Interviewer: An isoleucine on a strand of the replication restart protein PriB offers both its backbone and its side chain to a nanobody. PriB is our target, and numbering runs sequentially along each chain, without an antibody scheme.

The target sequence is MTNRLVLSGTVCRAPLRKVSPSGIPHCQFVLEHRSVQEEAGFHRQAWCQMPVIVSGHENQAITHSITVGSRITVQGFISCHKAKNGLSKMVLHAEQIELIDSGD

The starting nanobody is DVQLVESGGGLVQPGGSLRLSCAASGFTSSSYTMGWFRQAPGKEREFIGAIDLRDGSAYYAVSEKGRFTISRDNSKNTLYLQMNSLRPEDTAVYYCAAGRSLLRTRRAEFYSYWGQGTLVTVSS

Folding the sequences together gives this model.
Amino acid sequence: MTNRLVLSGTVCRAPLRKVSPSGIPHCQFVLEHRSVQEEAGFHRQAWCQMPVIVSGHENQAITHSITVGSRITVQGFISCHKAKNGLSKMVLHAEQIELIDSGD
Amino acid sequence: DVQLVESGGGLVQPGGSLRLSCAASGFTSSSYTMGWFRQAPGKEREFIGAIDLRDGSAYYAVSEKGRFTISRDNSKNTLYLQMNSLRPEDTAVYYCAAGRSLLRTRRAEFYSYWGQGTLVTVSS
Repeated sequence: MTNRLVLSGTVCRAPLRKVSPSGIPHCQFVLEHRSVQEEAGFHRQAWCQMPVIVSGHENQAITHSITVGSRITVQGFISCHKAKNGLSKMVLHAEQIELIDSGD
Repeated sequence: DVQLVESGGGLVQPGGSLRLSCAASGFTSSSYTMGWFRQAPGKEREFIGAIDLRDGSAYYAVSEKGRFTISRDNSKNTLYLQMNSLRPEDTAVYYCAAGRSLLRTRRAEFYSYWGQGTLVTVSS
């Protein structure tokens, strides 16, 4: 069953690192997206702050190159997690990250 | 732009060994991974393994261990696939691919550049 999200933006919160009880390391940051989209014949401002998680031992070292201000495109799947206040929190689980060229 | 050219394919007997090469040119600072895939007749393209171009470390398909080894010549932008103990089911077209992802990826859809392929036939 398909679950794929592609989102470009700027890292707006410093990465946080945790190790789950199973011993799996995780790096979580927030990706801020801003764009103008066409919808129903009009231009619409689109904005979001998406939590992104990078999981697994093999990917942790590279996440040290991701800092506040990094411009990236993330592709992966989304999943919701329960927050303490009872509201669902959506997280983008990264499968691919690419740097965005600044146009040189 | 990026060009990948495989070589070294051919006919080999079961139990034999073969080394494939992939010569790469035209890389930009945004290319971070090179890897090998294969496609047998009637099957989908299958990931074998890849190298992270920044640190030289290799990683493989979760199911793959022991028979295939990926290496790189640091001076030549050349990727190698050493295949040992070959079996008839290893018969396939072998593709070199390159990707721009910072993360280790095993899915063909995350590789942006592809060679034309080299045929490996394992038969008596």

How do they meet?

Designer: Mainly through the binder's CDR3 loop. Its Leu102 makes a backbone hydrogen bond with that isoleucine, target Ile97, while its Leu103 lies between the strand and a helix. Nearby binder arginines pair with target Glu58, Glu95 and Glu98. Every structure here, and every gain, loss or lack of change, is a computed estimate rather than a measurement.

Interviewer: What happens when the binder takes Thr105Ser/Arg106Asp/Arg107Lys?

Designer: A large predicted loss, with no reliable placement on the target. Binder Arg106 and Arg107 originally form salt bridges with target Glu58 and Glu95, respectively. Aspartate at 106 could repel Glu58, although that mutation is not tested alone.

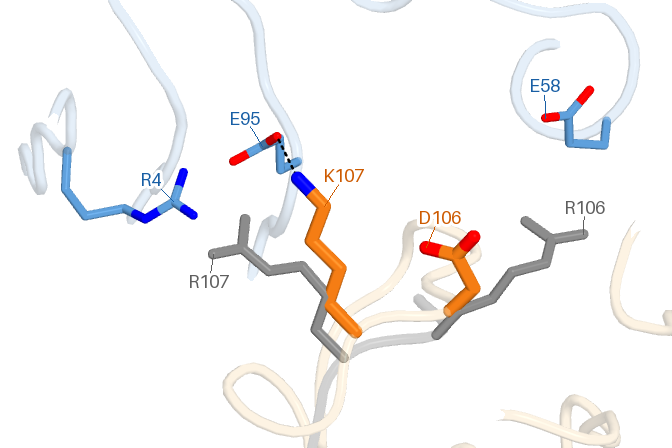
Arg107Lys and Arg106Asp appear with old side chains in gray, new ones in orange, and target Arg4, Glu58 and Glu95 in blue. Dashes in these pictures mark polar contacts in a single prediction; the text follows the consensus of the predictions, so the two can differ.

Interviewer: And Tyr32Trp/Arg107Lys/Phe110Tyr?

Designer: That is expected to hurt. Binder Lys107 keeps the bridge to target Glu95, and Tyr110 adds hydrogen bonds to Glu95 and Gln96, while Trp32 finds no lasting contact. However, binder Arg100 loses its bridge to Glu98 and Ser101 its bond to Ile97, which may outweigh the additions.

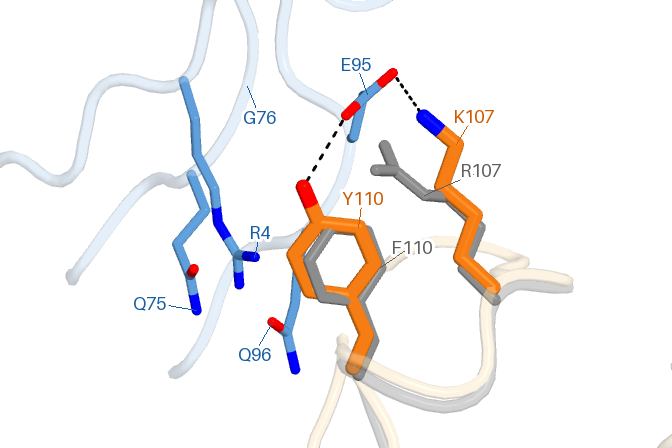
Phe110Tyr and Arg107Lys are shown with target Arg4, Gln75, Glu95 and Gln96.

Interviewer: What about Tyr32His/Leu103Phe/Arg106Pro?

Designer: The predicted loss is large, and the binder's position becomes uncertain. Its Leu103 normally nestles among target Val54, Asn59 and Ala94 through Ile97, where phenylalanine may be too bulky. Proline also removes the charge facing Glu58 and constrains the loop.

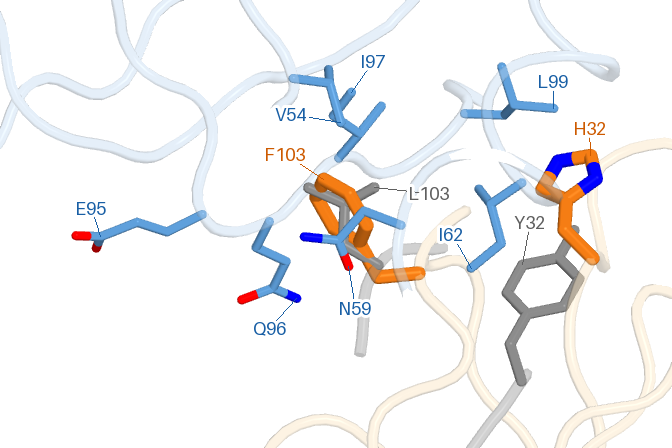
Leu103Phe and Tyr32His are shown with target Val54, Asn59, Ile97 and Leu99.

Interviewer: How does Tyr32His/Arg100Lys/Leu102Ile fare?

Designer: It gives a predicted gain and becomes the running best. Binder Ile102 retains the backbone bond and the contacts with target Ile97 and Leu99, and also reaches Ile62 and Ile66. Its different branching may suit this hydrophobic patch, though the mutations share the credit. Binder Lys100 touches Glu98 without the salt bridge, and His32 only grazes Leu99, as tyrosine does.

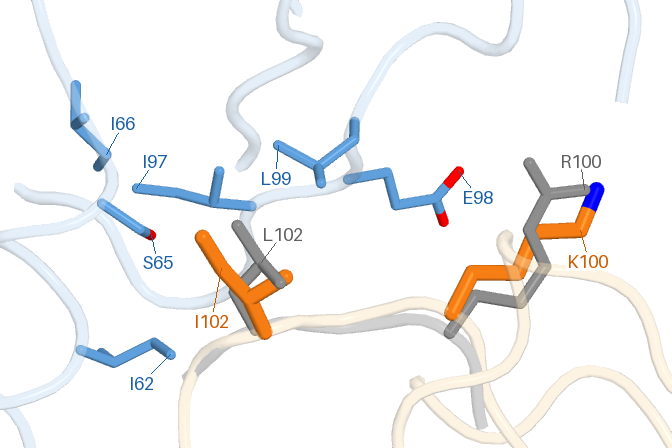
Leu102Ile and Arg100Lys are shown with target Ile62, Ile66, Ile97, Glu98 and Leu99.

Interviewer: From there, what does Lys100Pro/Leu103Phe/Phe110Arg do?

Designer: It is expected to hurt badly, and no dependable complex emerges. Proline replaces the side chain touching target Glu98, arginine replaces a ring resting against target Gln75, Glu95 and Gln96, and binder position 103 again grows. Any of these could contribute.

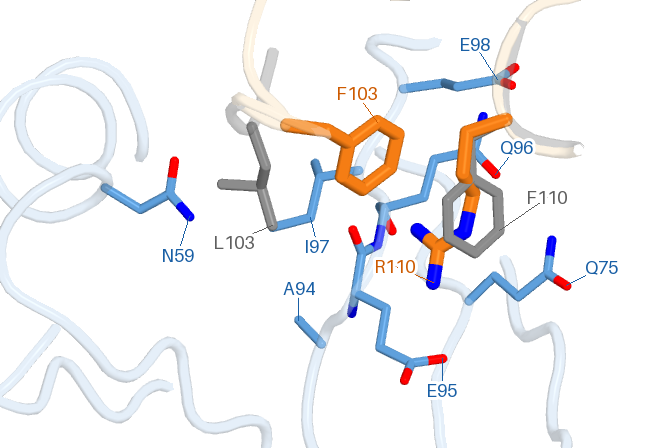
Leu103Phe and Phe110Arg are laid onto the earlier design's pose, beside target Asn59, Gln75, Glu95 and Gln96.

Interviewer: And Thr33Ser/Thr105Ser/Phe110His?

Designer: This variant is expected to help, and all its mutations carry forward. Neither serine holds a contact with the target. Binder His110 leaves target Gln75 but stays against Glu95 and Gln96, adding a backbone hydrogen bond to the latter. A smaller, polar ring may suit that polar surface. Meanwhile, binder Lys100 gains a bridge to target Glu98, and binder Glu109 loses one to target Arg4.

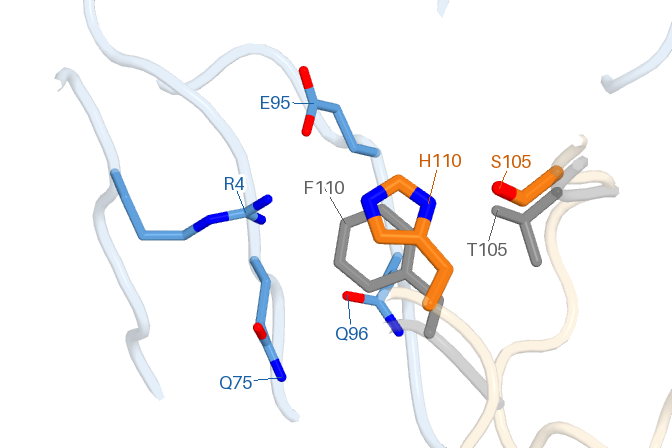
Phe110His and Thr105Ser are shown with target Arg4, Gln75, Glu95 and Gln96.

Interviewer: What comes of Ser31Ile/Asp55Gly?

Designer: A predicted gain, making this the running best. Neither position steadily touches the target, before or after. Binder Arg104 regains the bridge to target Glu58 that it has in the starting design, while binder Arg54 leaves target Ile62. The effect may be indirect, as the contacts do not clearly explain it.

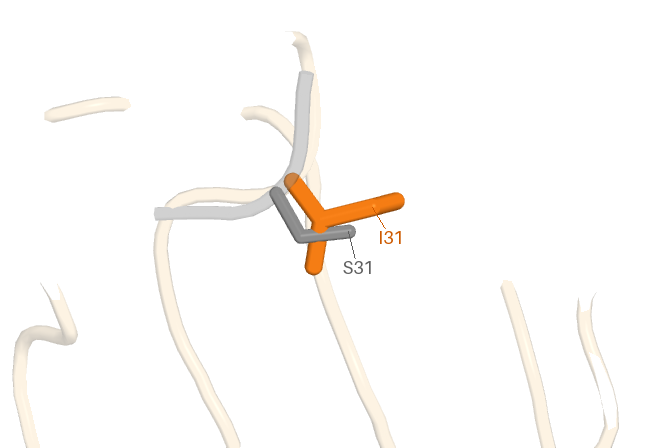
Ser31Ile is shown with no target residue close enough to draw.

Interviewer: How about Arg54Lys/Ile102Leu/His110Arg?

Designer: That brings a large predicted loss. Binder Leu102 keeps the backbone bond but gives up packing against target Ile66 and Ile97. Binder Arg110 pairs with Glu95 while Arg107 loses that partner, and the new charge sits near target Arg4. Poorer packing and repulsion are both plausible causes. Binder position 54 stays out of contact.

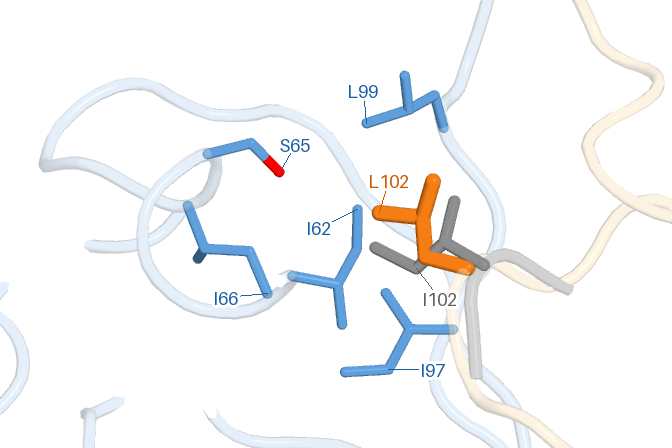
Ile102Leu is shown with target Ile62, Ile66, Ile97 and Leu99.

Interviewer: What of Ser29Gly/Ser101Thr/His110Val?

Designer: It is expected to hurt considerably. Binder Thr101 preserves serine's contacts, and position 29 only brushes the target either way. Binder Val110 still touches target Gln96 but lacks the backbone hydrogen bond, and Lys100 loses its bridge to Glu98. Those missing polar links may contribute.

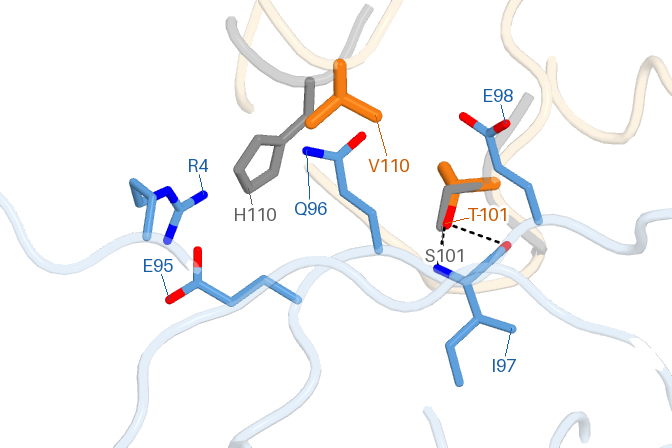
Ser101Thr and His110Val are shown with target Glu95, Gln96, Ile97 and Glu98.

Interviewer: And Ser29Asn/Leu103Asn/Arg104Lys?

Designer: A steep predicted loss, without a trustworthy arrangement of the chains. Asparagine is close to leucine in size but polar, so it probably replaces the packing at binder position 103 poorly. Lysine keeps the charge at 104, though perhaps not arginine's geometry against target Glu58.

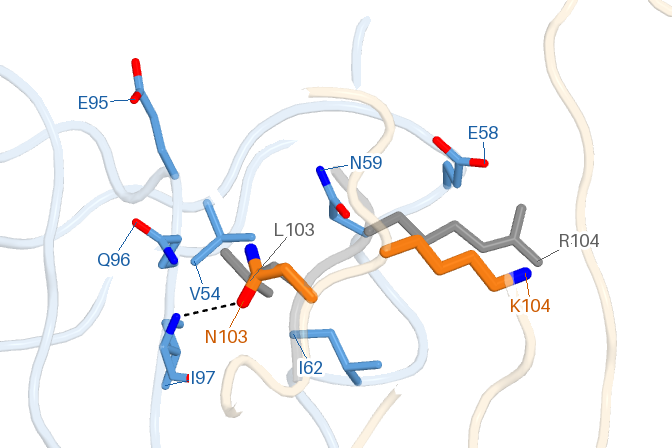
Leu103Asn and Arg104Lys are shown with target Val54, Glu58, Asn59 and Ile97.

Interviewer: Where does Arg54Leu/Ile102Val land?

Designer: At a predicted loss. Binder Val102, a carbon shorter than isoleucine, keeps the other contacts but no longer reaches target Ile66, a plausible cost. Binder Leu54 has no stable contact. Binder Arg107 is no longer close to the like charge of target Arg4, but any relief seems insufficient.

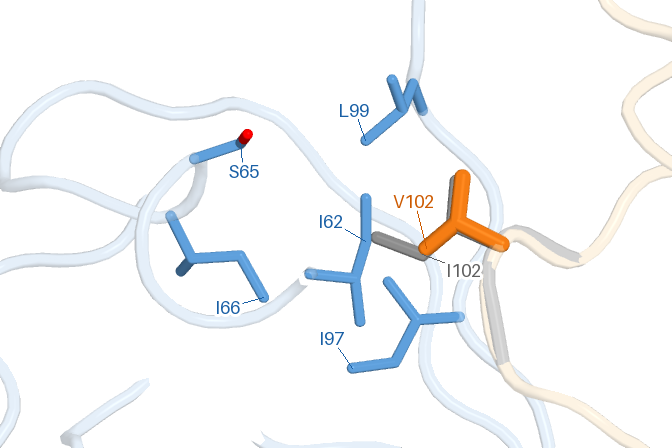
Ile102Val is shown with target Ile62, Ile66, Ile97 and Leu99.

Interviewer: What does Ser101Lys/Arg106His do?

Designer: It is expected to hurt greatly, leaving the binding mode unresolved. The binder's small Ser101 lies against target Gln96 and hydrogen bonds to the Ile97 backbone, which a long lysine may be unable to imitate. Histidine, mostly neutral, is unlikely to preserve the bridge from 106 to target Glu58.

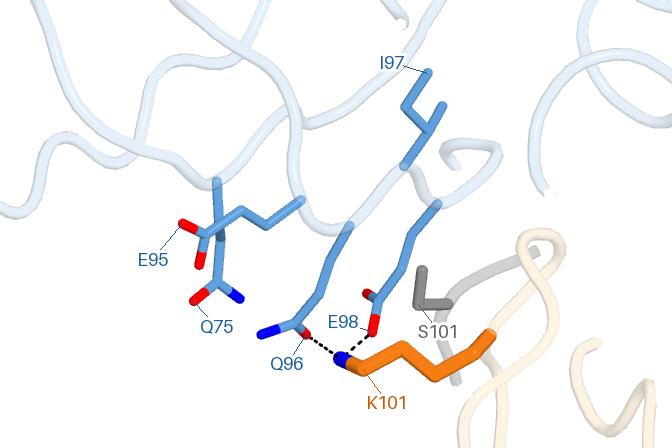
Ser101Lys is shown with target Gln75, Gln96, Ile97 and Glu98.

Interviewer: And Ser29Tyr/Tyr59His/Arg104Phe?

Designer: The predicted loss is large, and the binder shifts. Its Arg104 links to target Glu58 and Asn59, whereas Phe104 lies against Glu98 and bonds to the Ile97 backbone, suggesting that the loop slips along the strand. Binder Lys100 loses its salt bridge, Tyr29 makes no lasting contact, and His59 merely skims target Gln75.

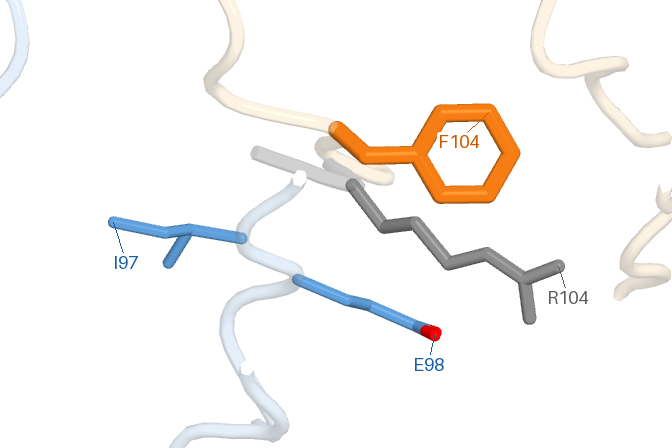
Arg104Phe is shown with the old binder laid onto the new pose, beside target Ile97 and Glu98.

Interviewer: How does Leu103Phe/Arg106Pro/His110Phe compare with the running best?

Designer: It shows a heavy predicted loss and cannot be placed with confidence. Every variant with phenylalanine at binder position 103 behaves this way, which suggests crowding. Still, this one also removes a partner of target Glu58 and the histidine beside target Gln96.

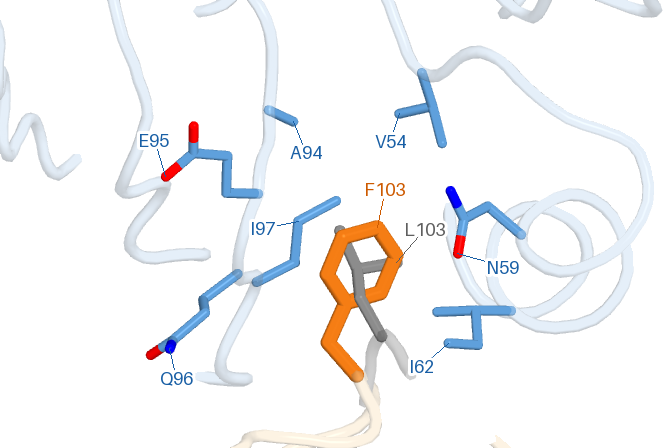
Leu103Phe is shown with target Val54, Asn59, Ala94 and Ile97.

Interviewer: What about Ser101Phe/Ile102Tyr/His110Lys?

Designer: Those mutations are expected to hurt severely, and the new contacts are too uncertain to read. Large rings replace both binder residues that hydrogen bond to target Ile97, possibly holding the loop off the strand. Lysine may also disturb the contact with target Gln96.

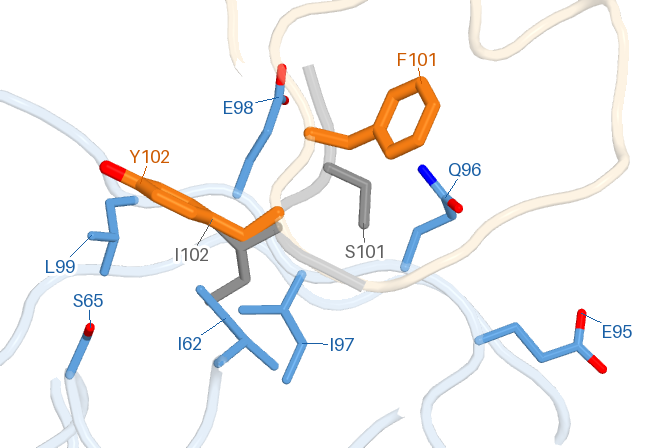
Ile102Tyr and Ser101Phe are shown with target Ile62, Gln96, Ile97 and Leu99.

Interviewer: And Leu103Trp/Arg104Tyr/Arg107Ser?

Designer: A major predicted loss, with no settled docking. Tryptophan probably overfills leucine's space, while the other mutations remove positive charges that pair with target Glu58 and Glu95.

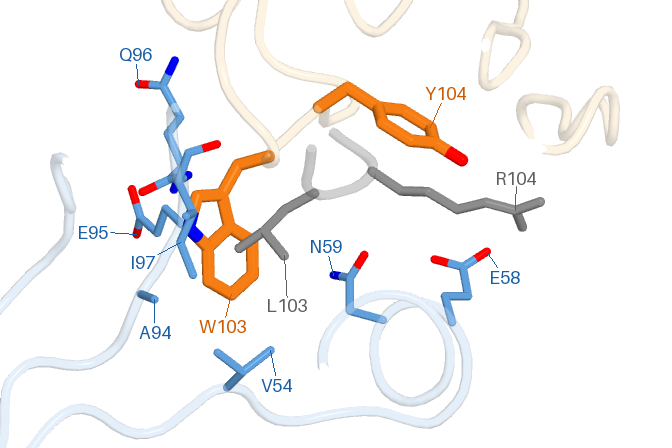
Leu103Trp and Arg104Tyr are laid onto the earlier design's pose, beside target Val54, Glu58, Asn59 and Glu95.

Interviewer: What happens with Ser101Thr/Arg104Tyr?

Designer: That pair is expected to hurt sharply, and its placement is unreliable. Threonine preserves the contacts of binder position 101 in an earlier variant, so suspicion leans toward tyrosine, which cannot form a salt bridge with target Glu58. That earlier variant also fares poorly, however, so threonine is not cleared.

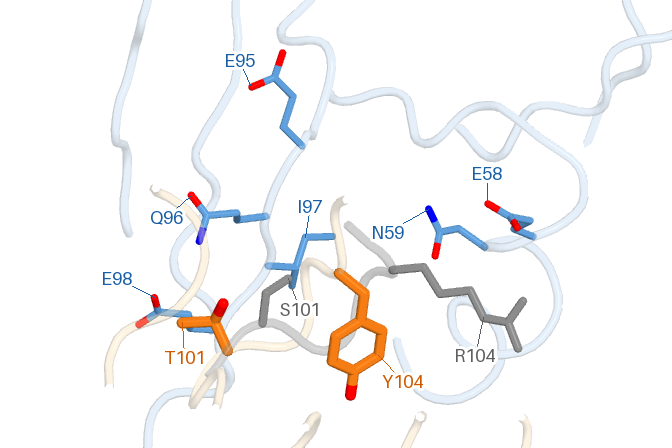
Arg104Tyr and Ser101Thr are laid onto the earlier design's pose, beside target Glu58, Asn59, Gln96 and Ile97.

Interviewer: And Ser101Gly/Ile102Pro/Leu103Lys?

Designer: It gives a large predicted loss and no convincing complex. Glycine removes serine's hydroxyl, and proline lacks the backbone hydrogen used in strand pairing, so both links to target Ile97 may suffer. Lysine puts a charge where leucine meets target Val54 and Ala94, probably a further cost.

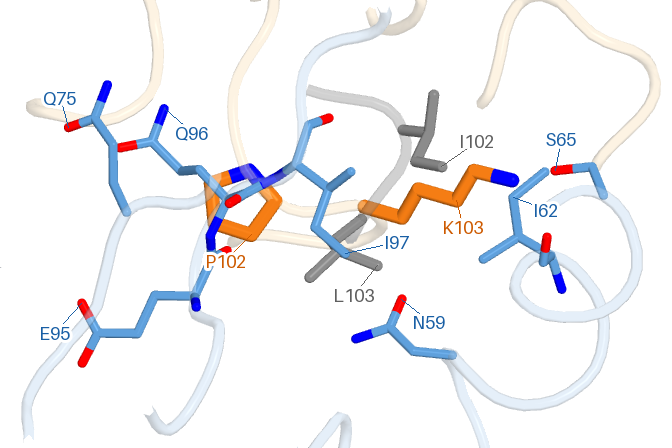
Leu103Lys and Ile102Pro are laid onto the earlier design's pose, beside target Asn59, Ile62, Gln96 and Ile97.

Interviewer: Which design is best overall?

Designer: The one carrying Ser31Ile/Tyr32His/Thr33Ser/Asp55Gly/Arg100Lys/Leu102Ile/Thr105Ser/Phe110His. It shows a large predicted gain over the start, with a confidently modelled interface.

Its sequence is DVQLVESGGGLVQPGGSLRLSCAASGFTSSIHSMGWFRQAPGKEREFIGAIDLRGGSAYYAVSEKGRFTISRDNSKNTLYLQMNSLRPEDTAVYYCAAGKSILRSRRAEHYSYWGQGTLVTVSS

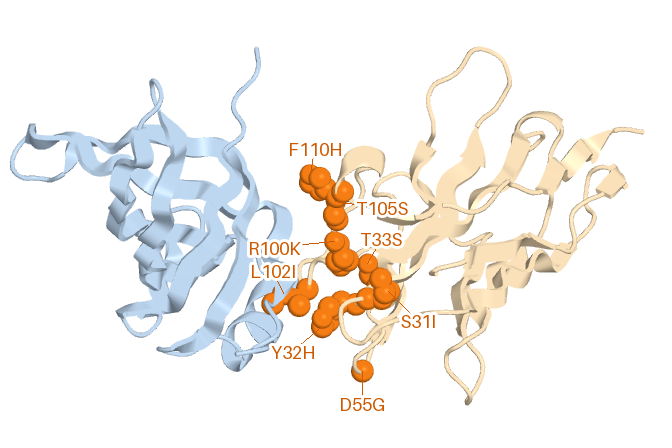
The whole final complex shows the target in pale blue and the binder in pale orange, with side chains that differ from the start as orange spheres.

Interviewer: So what does PriB want from a binder?

Designer: The predictions favor a CDR3 that pairs with the strand at target Ile97. On the binder, that means a small serine at 101 to bond to the backbone, isoleucine at 102 to span target Ile62, Ile66, Ile97 and Leu99, and leucine at 103 to fit beside target Val54 and Ala94.

Around that core they favor positive side chains: binder Lys100 facing target Glu98, Arg104 and Arg106 facing Glu58, and Arg107 facing Glu95. At binder position 110 they prefer histidine, resting against target Gln96.

Because the mutations always come in groups, each preference is an inference. With that caution, the predictions argue against bulky residues at 101 through 103, polar or charged ones at 103, aromatic rings at 104, prolines in the contacting loop, and removing the positive charges that face the target's glutamates.